Student: The target is a Streptococcus protein of the 2'-5' RNA ligase family, possibly a single domain. Its site combines a helix with strands near the C-terminus, and our 65-residue minibinder meets it with a short strand and three helices.

Target sequence: MYAIIATLDETTNQKIRNLWQELKDMSLSDYAYQVRDREPHITLADFETIAVEEVLESLGDKLNLTLPLELSFQAIGSFLGSSIVFLGPTKTPGLAKLHKHIHDLLGQLVAVDSQYVPEVWIPYLTLANRIDEDKLTQVYAHCLNNLEMTRGQITAIKVIATDEQGQVKEICQFTS

Starting binder: PLRFASEALGEALRILRGFSPEQQRVVYRLAKRNDWDEVARRLVEAYRESGGDADAAIRRLRRAF

Modelled complex:
């Protein structure tokens, strides 16, 4: 599986990494450490392996970025029927435009039943996932009480690959 | 501008653009089961050693894994 992700300025990354460390130290979640070198990010799109050359060609030729892109994080949440706690950025016109631009370039190359298509996309940054049932409320409360409104910036767009063991490999990145 | 995670990965993906879909699928299966950087390095080497023959490169690559 391949994904297109937005990555953030280092100050914001450090705030997220500090929270990830707190969750692990409290034995609430080790989500961030289940993958080597996990990077805070917002997923913009996903696609299947068979499409990777077409996607990279389209992005390389046509991707038009205006970075850095300002973000504001003012909410946390969880998705219905899940065990995730996430940090939600405001879907500003700028963020929506970036997302739509990428999907216009991908067209039919996106993954079947993708949750990242414009019609259903809710932008989010994962704080913890696959949280044990008895810990979900504590994770939510900790994140709510230990994060304040955060401003940050998207500084790069990356293409990543996930292997069969769930490990992530960066394929390429784009900067403005 | 696009920047690949490594020179080998960039070169491997450029080589793969010239492969048939079936040839690409063989390489991508190897990359899914193994380290993508290692598959990329070995594909570039095998392609050069095979004089740019995709089938010969794939045969050399599969022997490495």
């Amino acid at each position: 599986m391949y994904a297109i992700i937005a990555t953030l300025d280092e100050t914001t990354n450090q705030k997220i990494r500090n929270l990830w460390q707190e969750l692990k130290d409290m034995s609430l979640s080790d989500y961030a450490y289940q993958v080597r070198d996990r990077e805070p990010h917002i997923t913009l799109a996903d696609f299947e392996t068979i499409a990777v050359e077409e996607v990279l060609e389209s992005l390389g030729d046509k991707l038009n970025l205006t970075l850095p892109l300002e973000l504001s994080f003012q909410a946390i949440g969880s998705f219905l029927g899940s065990s995730i706690v996430f940090l939600g950025p405001t879907k500003t016109p700028g963020l929506a435009k970036l997302h739509k631009h990428i999907h216009d370039l991908l067209g039919q190359l996106v993954a079947v039943d993708s949750q990242y298509v414009p019609e259903v996309w809710i932008p989010y940054l994962t704080l913890a996932n696959r949280i044990d049932e008895d810990k979900l409320t504590q994770v939510y409360a900790h994140c709510l009480n230990n994060l304040e409104m955060t401003r940050g910036q998207i500084t790069a767009i990356k293409v990543i690959a996930t292997d069969e063991q769930g490990q992530v490999k960066e394929i390429c990145q784009f900067t403005s | 501008p696009l920047r690949f995670a490594s020179e080998a990965l960039g070169e491997a993906l450029r080589i793969l653009r010239g492969f048939s879909p079936e040839q690409q699928r063989v390489v991508y299966r190897l990359a899914k089961r193994n380290d993508w950087d290692e598959v990329a390095r070995r594909l570039v080497e095998a392609y050069r050693e095979s004089g740019g023959d995709a089938d010969a490169a794939i045969r050399r690559l599969r022997r490495a894994f």

Tutor: Every structure here, and every gain, loss or tie, is computed rather than measured. Each mutant is built on and compared with the incumbent, the best design so far.

Student: Binder L13, in the first helix, rests against target L56. Does L13→G bind more or less avidly than the incumbent?

Tutor: Less avidly, by prediction. No reliable pose emerges. Glycine probably gives up hydrophobic contact and loosens the helix.

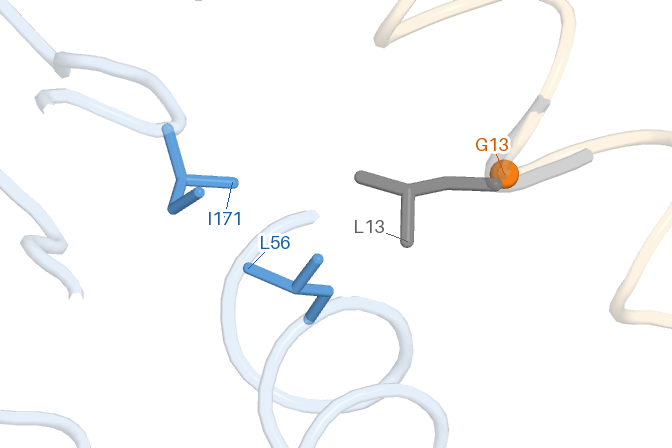
L13→G overlaid on the earlier pose near target L56 and I171, with the old side chain gray, the new residue orange and target residues blue. The close-ups each come from a single predicted structure, whose polar contacts are dashed; the text counts only contacts that most of the models share.

Student: Binder L2, on the strand, touches target C172 and F174. Is L2→F worth synthesizing for tighter binding?

Tutor: No, it is predicted to bind worse. Its placement is uncertain, but a rigid ring may fit poorly here.

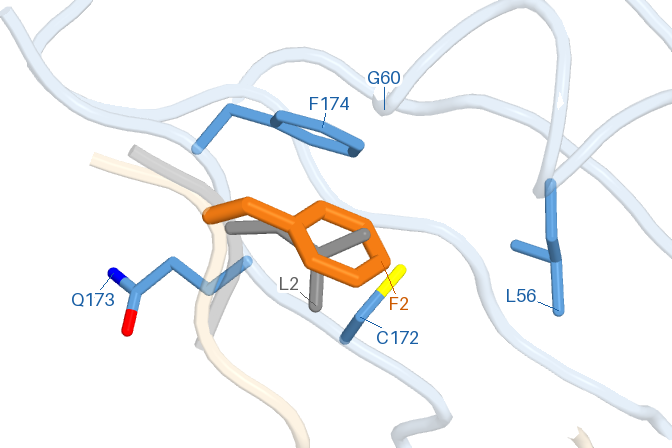
L2→F beside target L56, C172 and F174.

Student: L2→D changes that same leucine, while Y28→S replaces a second-helix tyrosine that touches target T49 and V52 and hydrogen-bonds to E53. Which binds tighter, this double mutant or the incumbent?

Tutor: The incumbent, computationally. The mutant has no dependable pose. Both mutations remove nonpolar surface, so either could be responsible.

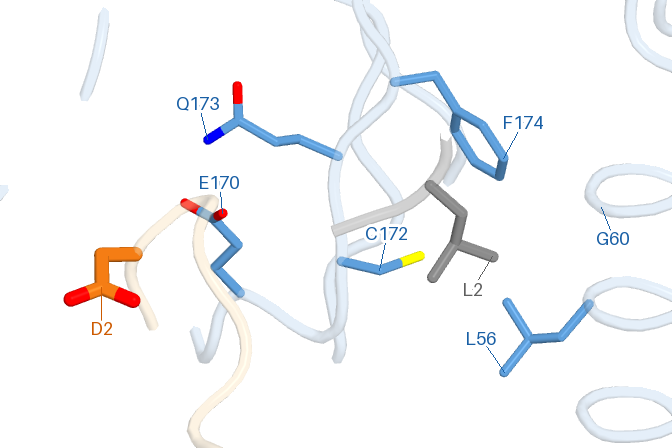
L2→D overlaid on the earlier pose near target C172 and F174.

Student: Binder A5, in a loop, touches target E170 and makes a backbone hydrogen bond with I171. Does A5→P strengthen or weaken binding?

Tutor: It weakens predicted binding, and the pose is unresolved. Proline lacks an amide hydrogen and restricts the backbone, which could disrupt that pairing.

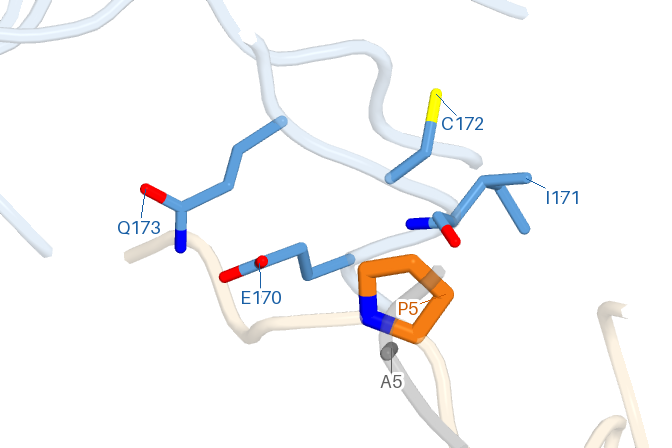
A5→P overlaid on the earlier pose near target E170 and I171.

Student: Binder K32, in the second helix, lies against target E164. Is K32→D worth making?

Tutor: Yes, predicted binding is far tighter, and it becomes the incumbent. D32 hydrogen-bonds to target T49 and pairs its backbone with that of E164. The shorter side chain may allow a closer approach.

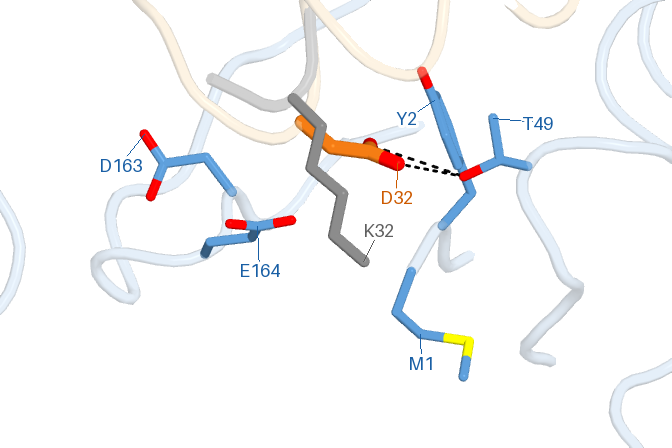
K32→D among target Y2, T49 and E164.

Student: Y28→N alone removes the binder's ring from target T49, V52 and E53. Which design holds more tightly?

Tutor: The incumbent, by a wide predicted margin. The mutant cannot be placed reliably; asparagine is probably too small and polar to cover that patch.

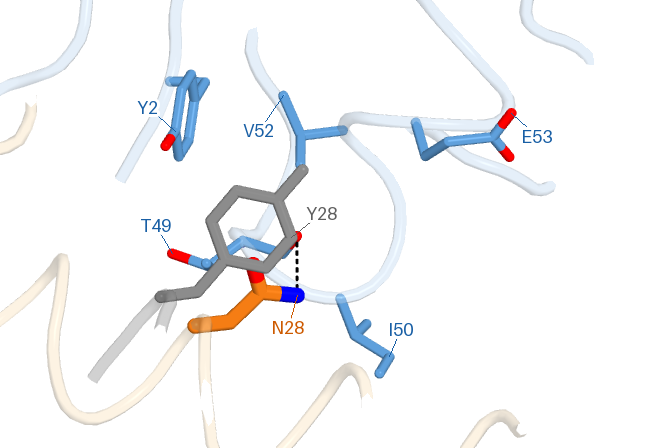
Y28→N near target T49, V52 and E53.

Student: Binder D32 bonds to target T49 and E164. Does D32→N bind more or less avidly?

Tutor: Less avidly, in the model. N32 keeps the backbone bond, adds another hydrogen bond to target E164 and touches D163, but loses T49. Aspartate may be the better acceptor for that threonine.

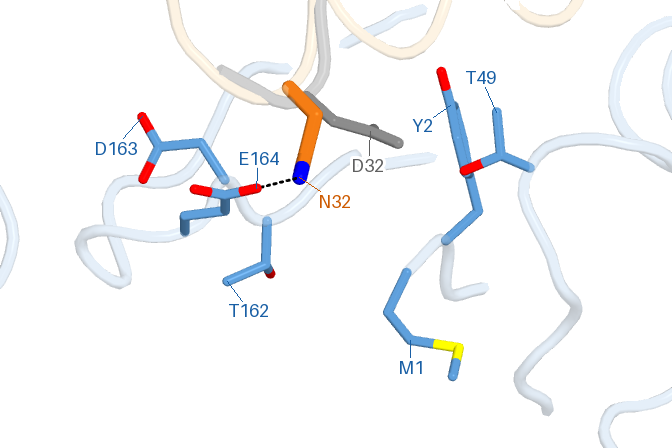
D32→N near target T49, D163 and E164.

Student: Binder L2 touches target C172 and F174, and L9, in the first helix, touches target I171. Would L2→I with L9→M merit synthesis?

Tutor: Likely so: predicted binding improves, and both carry forward. I2 additionally reaches target L56 and G60, while M9 stays on I171. Binder P1 gains backbone bonds to target T175 and binder F4 reaches L56, though R3 loses its packing against target Q173. Isoleucine's preference for strands may help, but neither mutation is tested alone.

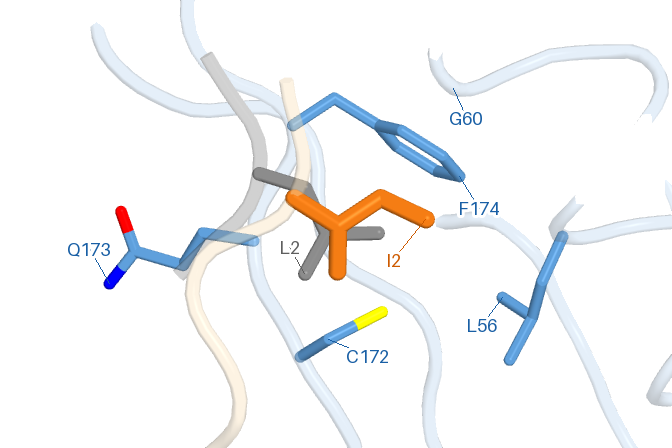
L2→I among target L56, G60, C172 and F174.

Student: Binder P1 starts the strand, bonded through its backbone to target T175. How does P1→M compare with the incumbent?

Tutor: The incumbent is expected to bind more tightly. Methionine keeps the same bonds, so the contacts don't explain the loss.

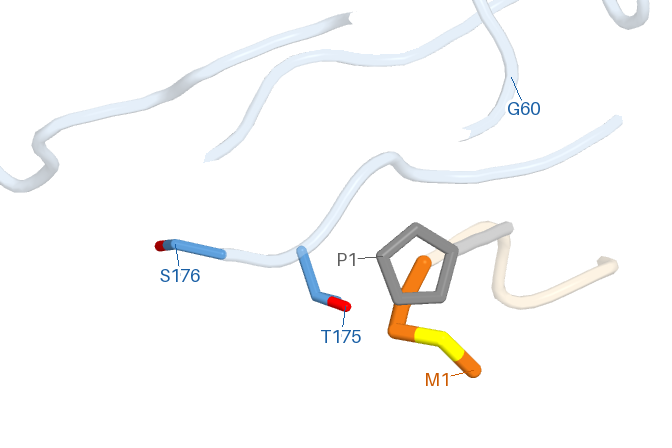
P1→M near target G60, T175 and S176.

Student: Binder L13 now only grazes target V52, E53, L56 and I171. Does L13→F bind more or less avidly?

Tutor: More avidly, by prediction, making it the incumbent. F13 settles against those residues, while binder F4 gains target I171 and binder Y28 gains I50. The ring probably fills space that leucine partly occupies and glycine leaves empty.

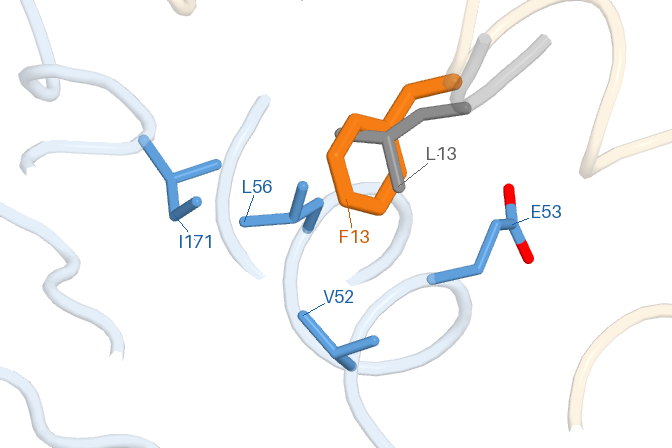
L13→F among target V52, E53, L56 and I171.

Student: On the strand, binder I2 contacts target L56, G60, C172 and F174, and R3 hydrogen-bonds to target Q173. Is I2→Y with R3→S worth synthesizing?

Tutor: No, predicted binding is far worse. The tyrosine misses L56, serine keeps only the backbone bond to Q173, and binder P1 loses its backbone pairing with T175. As with L2→F, a ring may unsettle the strand, though losing arginine could also matter.

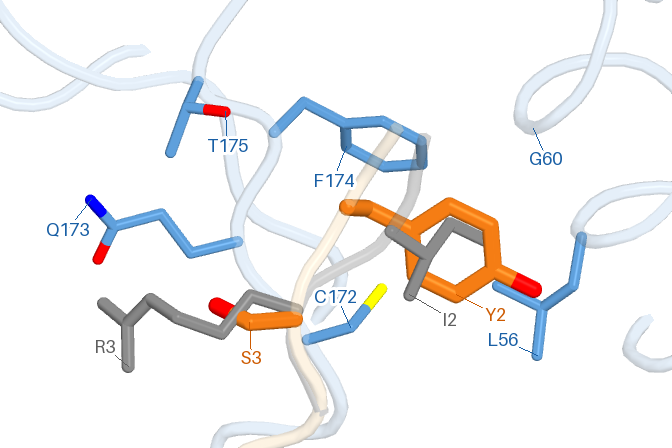
I2→Y and R3→S near target L56, C172, Q173 and F174.

Student: Binder M9 leans on target I171. Which binds tighter, M9→W or the incumbent?

Tutor: The incumbent, by a large computed margin. W9 finds no lasting contact, and binder F4 and F13 both lose I171, despite gains along the second helix. Tryptophan's bulk probably disturbs this hydrophobic cluster.

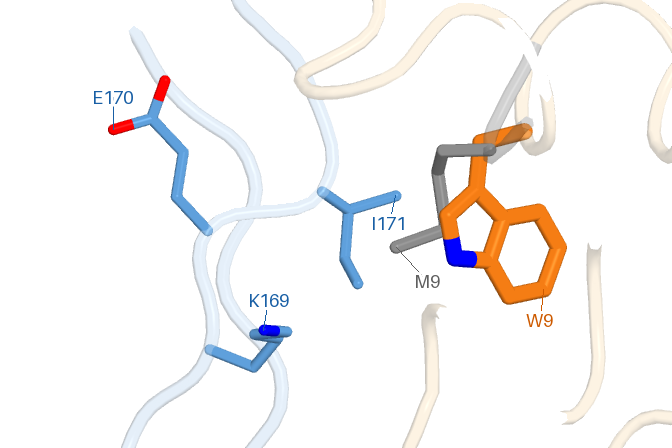
M9→W near target K169, E170 and I171.

Student: Binder R25, in the second helix, touches target I50. Does R25→K raise or lower affinity?

Tutor: Predicted affinity is about equal, so the incumbent stays. Lysine also touches I50, suggesting that either long side chain serves.

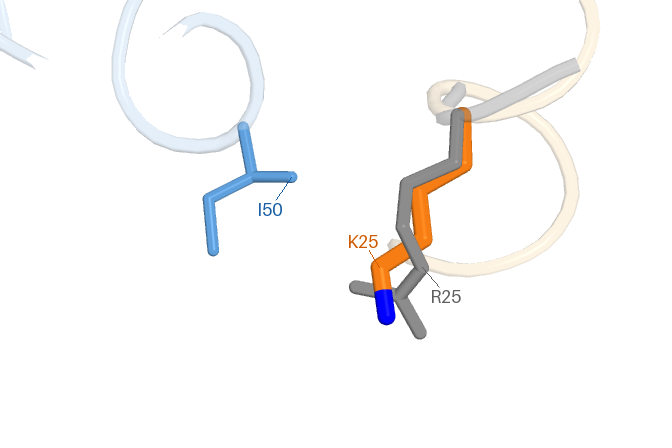
R25→K beside target I50.

Student: Binder Y28 now covers target T49, I50 and V52 and hydrogen-bonds to the E53 backbone. Should I make Y28→Q?

Tutor: No, expect far weaker binding. Q28 touches target Y2 and A51 and bonds to the I50 and V52 backbones. Those bonds apparently cannot replace the ring's packing, consistent with Y28→N.

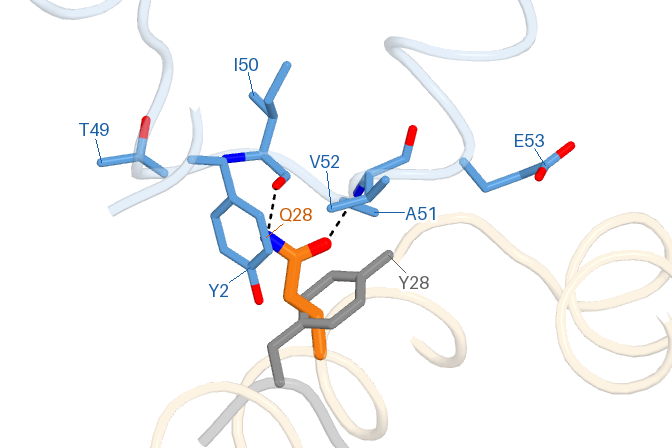
Y28→Q near target Y2, I50, A51 and V52.

Student: Binder P1 pairs with target T175, and F4, also on the strand, touches target L56, I171 and C172. Which is tighter, P1→S with F4→Y or the incumbent?

Tutor: Neither; they are predicted to be about equivalent, and the incumbent stays. S1 adds a backbone bond to target G60 and packing against T175, while Y4 retains only C172. Gains and losses may cancel.

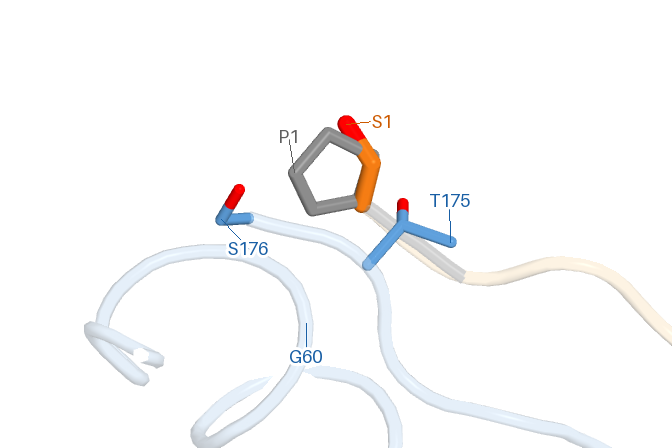
P1→S near target G60 and T175.

Student: Binder D35, in a loop, and D37, in the third helix, both form salt bridges with target K169. Does D35→Y with D37→L bind more or less avidly?

Tutor: Far less avidly, in the model. Y35 rests against K169 and L37 merely brushes it; binder R17 also loses its bridge to target E53. Removing the lysine's acidic partners is the likely cause, though their shares are unknown.

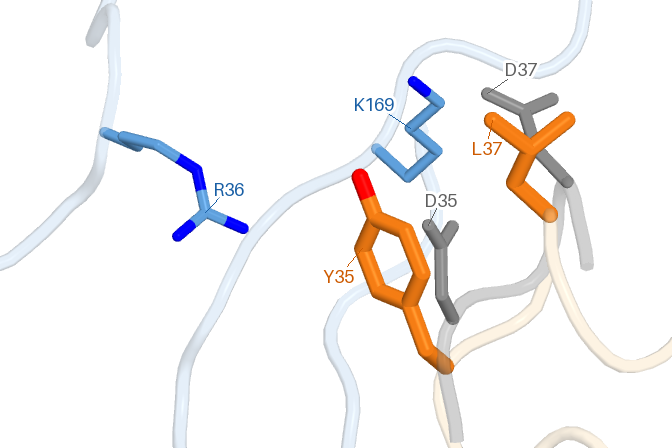
D35→Y and D37→L near target R36 and K169.

Student: Take binder P1, at target T175, and Y28, on the target's T49–E53 patch. Is P1→Y with Y28→W worth synthesizing?

Tutor: No, computed binding is much worse. Y1 adds contacts with target G60 and S176, but W28 loses I50 and the E53 backbone bond. Tyrosine's shape and hydroxyl may matter at 28, although position 1 could contribute.

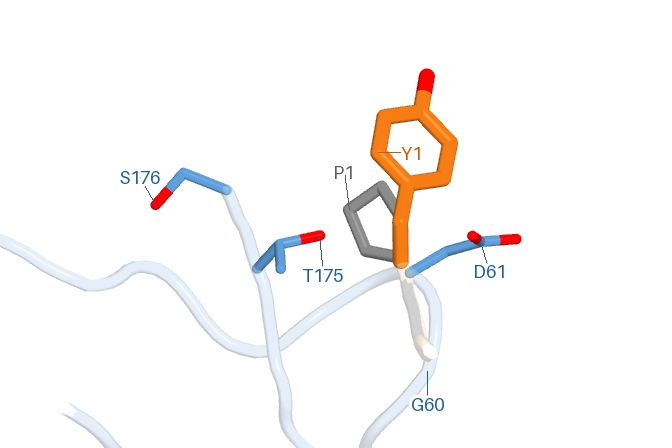
P1→Y near target G60, T175 and S176.

Student: Binder R3 hydrogen-bonds to target Q173, and R33, in the second helix, forms a salt bridge with target E164. How does R3→Y with R33→M compare?

Tutor: The incumbent is predicted to bind far more tightly. Y3 keeps only the backbone bond, and M33 has no stable partner. Binder P1 loses its bonds to target T175, and I2 loses L56. A loosened strand, the missing bridge or both could be responsible.

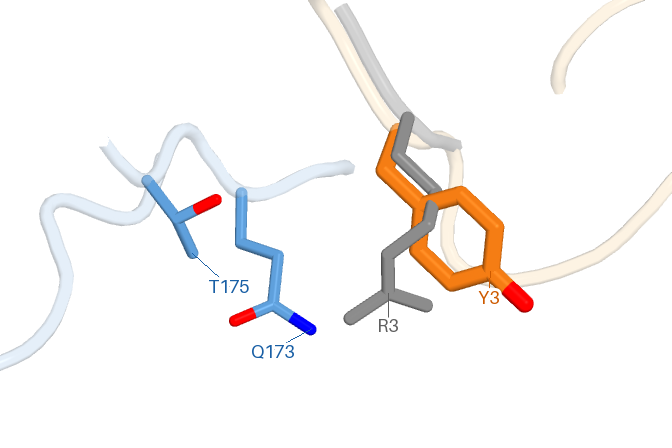
R3→Y near target Q173 and T175.

Student: Which design ranks best overall?

Tutor: The one carrying L2→I, L9→M, L13→F and K32→D. It is predicted to bind far better than the start, with a confidently modelled interface.

Its sequence: PIRFASEAMGEAFRILRGFSPEQQRVVYRLADRNDWDEVARRLVEAYRESGGDADAAIRRLRRAF

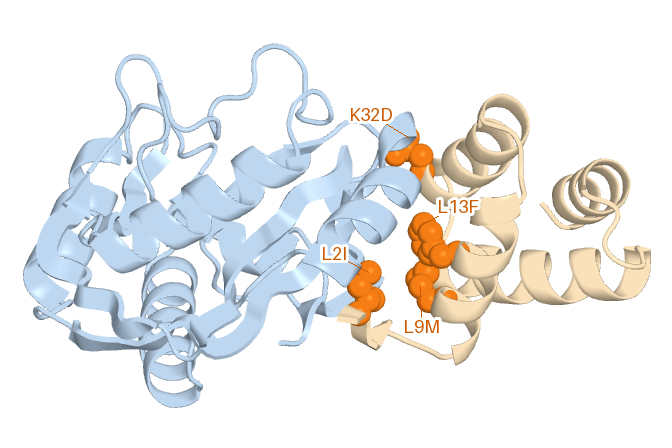
The final complex, with the target pale blue, the binder pale orange and side chains that differ from the start as orange spheres.

Student: What does this target want from a binder?

Tutor: The predictions favor backbone pairing from binder positions 1, 3 and 5 to target T175, Q173 and I171. Beside that sits a hydrophobic cluster around target L56 and I171, supplied by aliphatic I2, flexible M9 and aromatic F4 and F13. Binder Y28 provides both a ring and a hydrogen bond against the target helix.

Around the edge, they favor acidic binder residues at 35 and 37 for target K169, and arginines at 3 and 33 for target Q173 and E164, though that evidence comes from paired mutations. Aspartate ranks best of the residues tried at 32, but its T49 bond is absent from the final model, so the reason is uncertain. Position 25 accepts arginine or lysine.

They disfavor methionine at 1, rings at 2, proline at 5, tryptophan at 9, glycine at 13 and smaller polar residues at 28.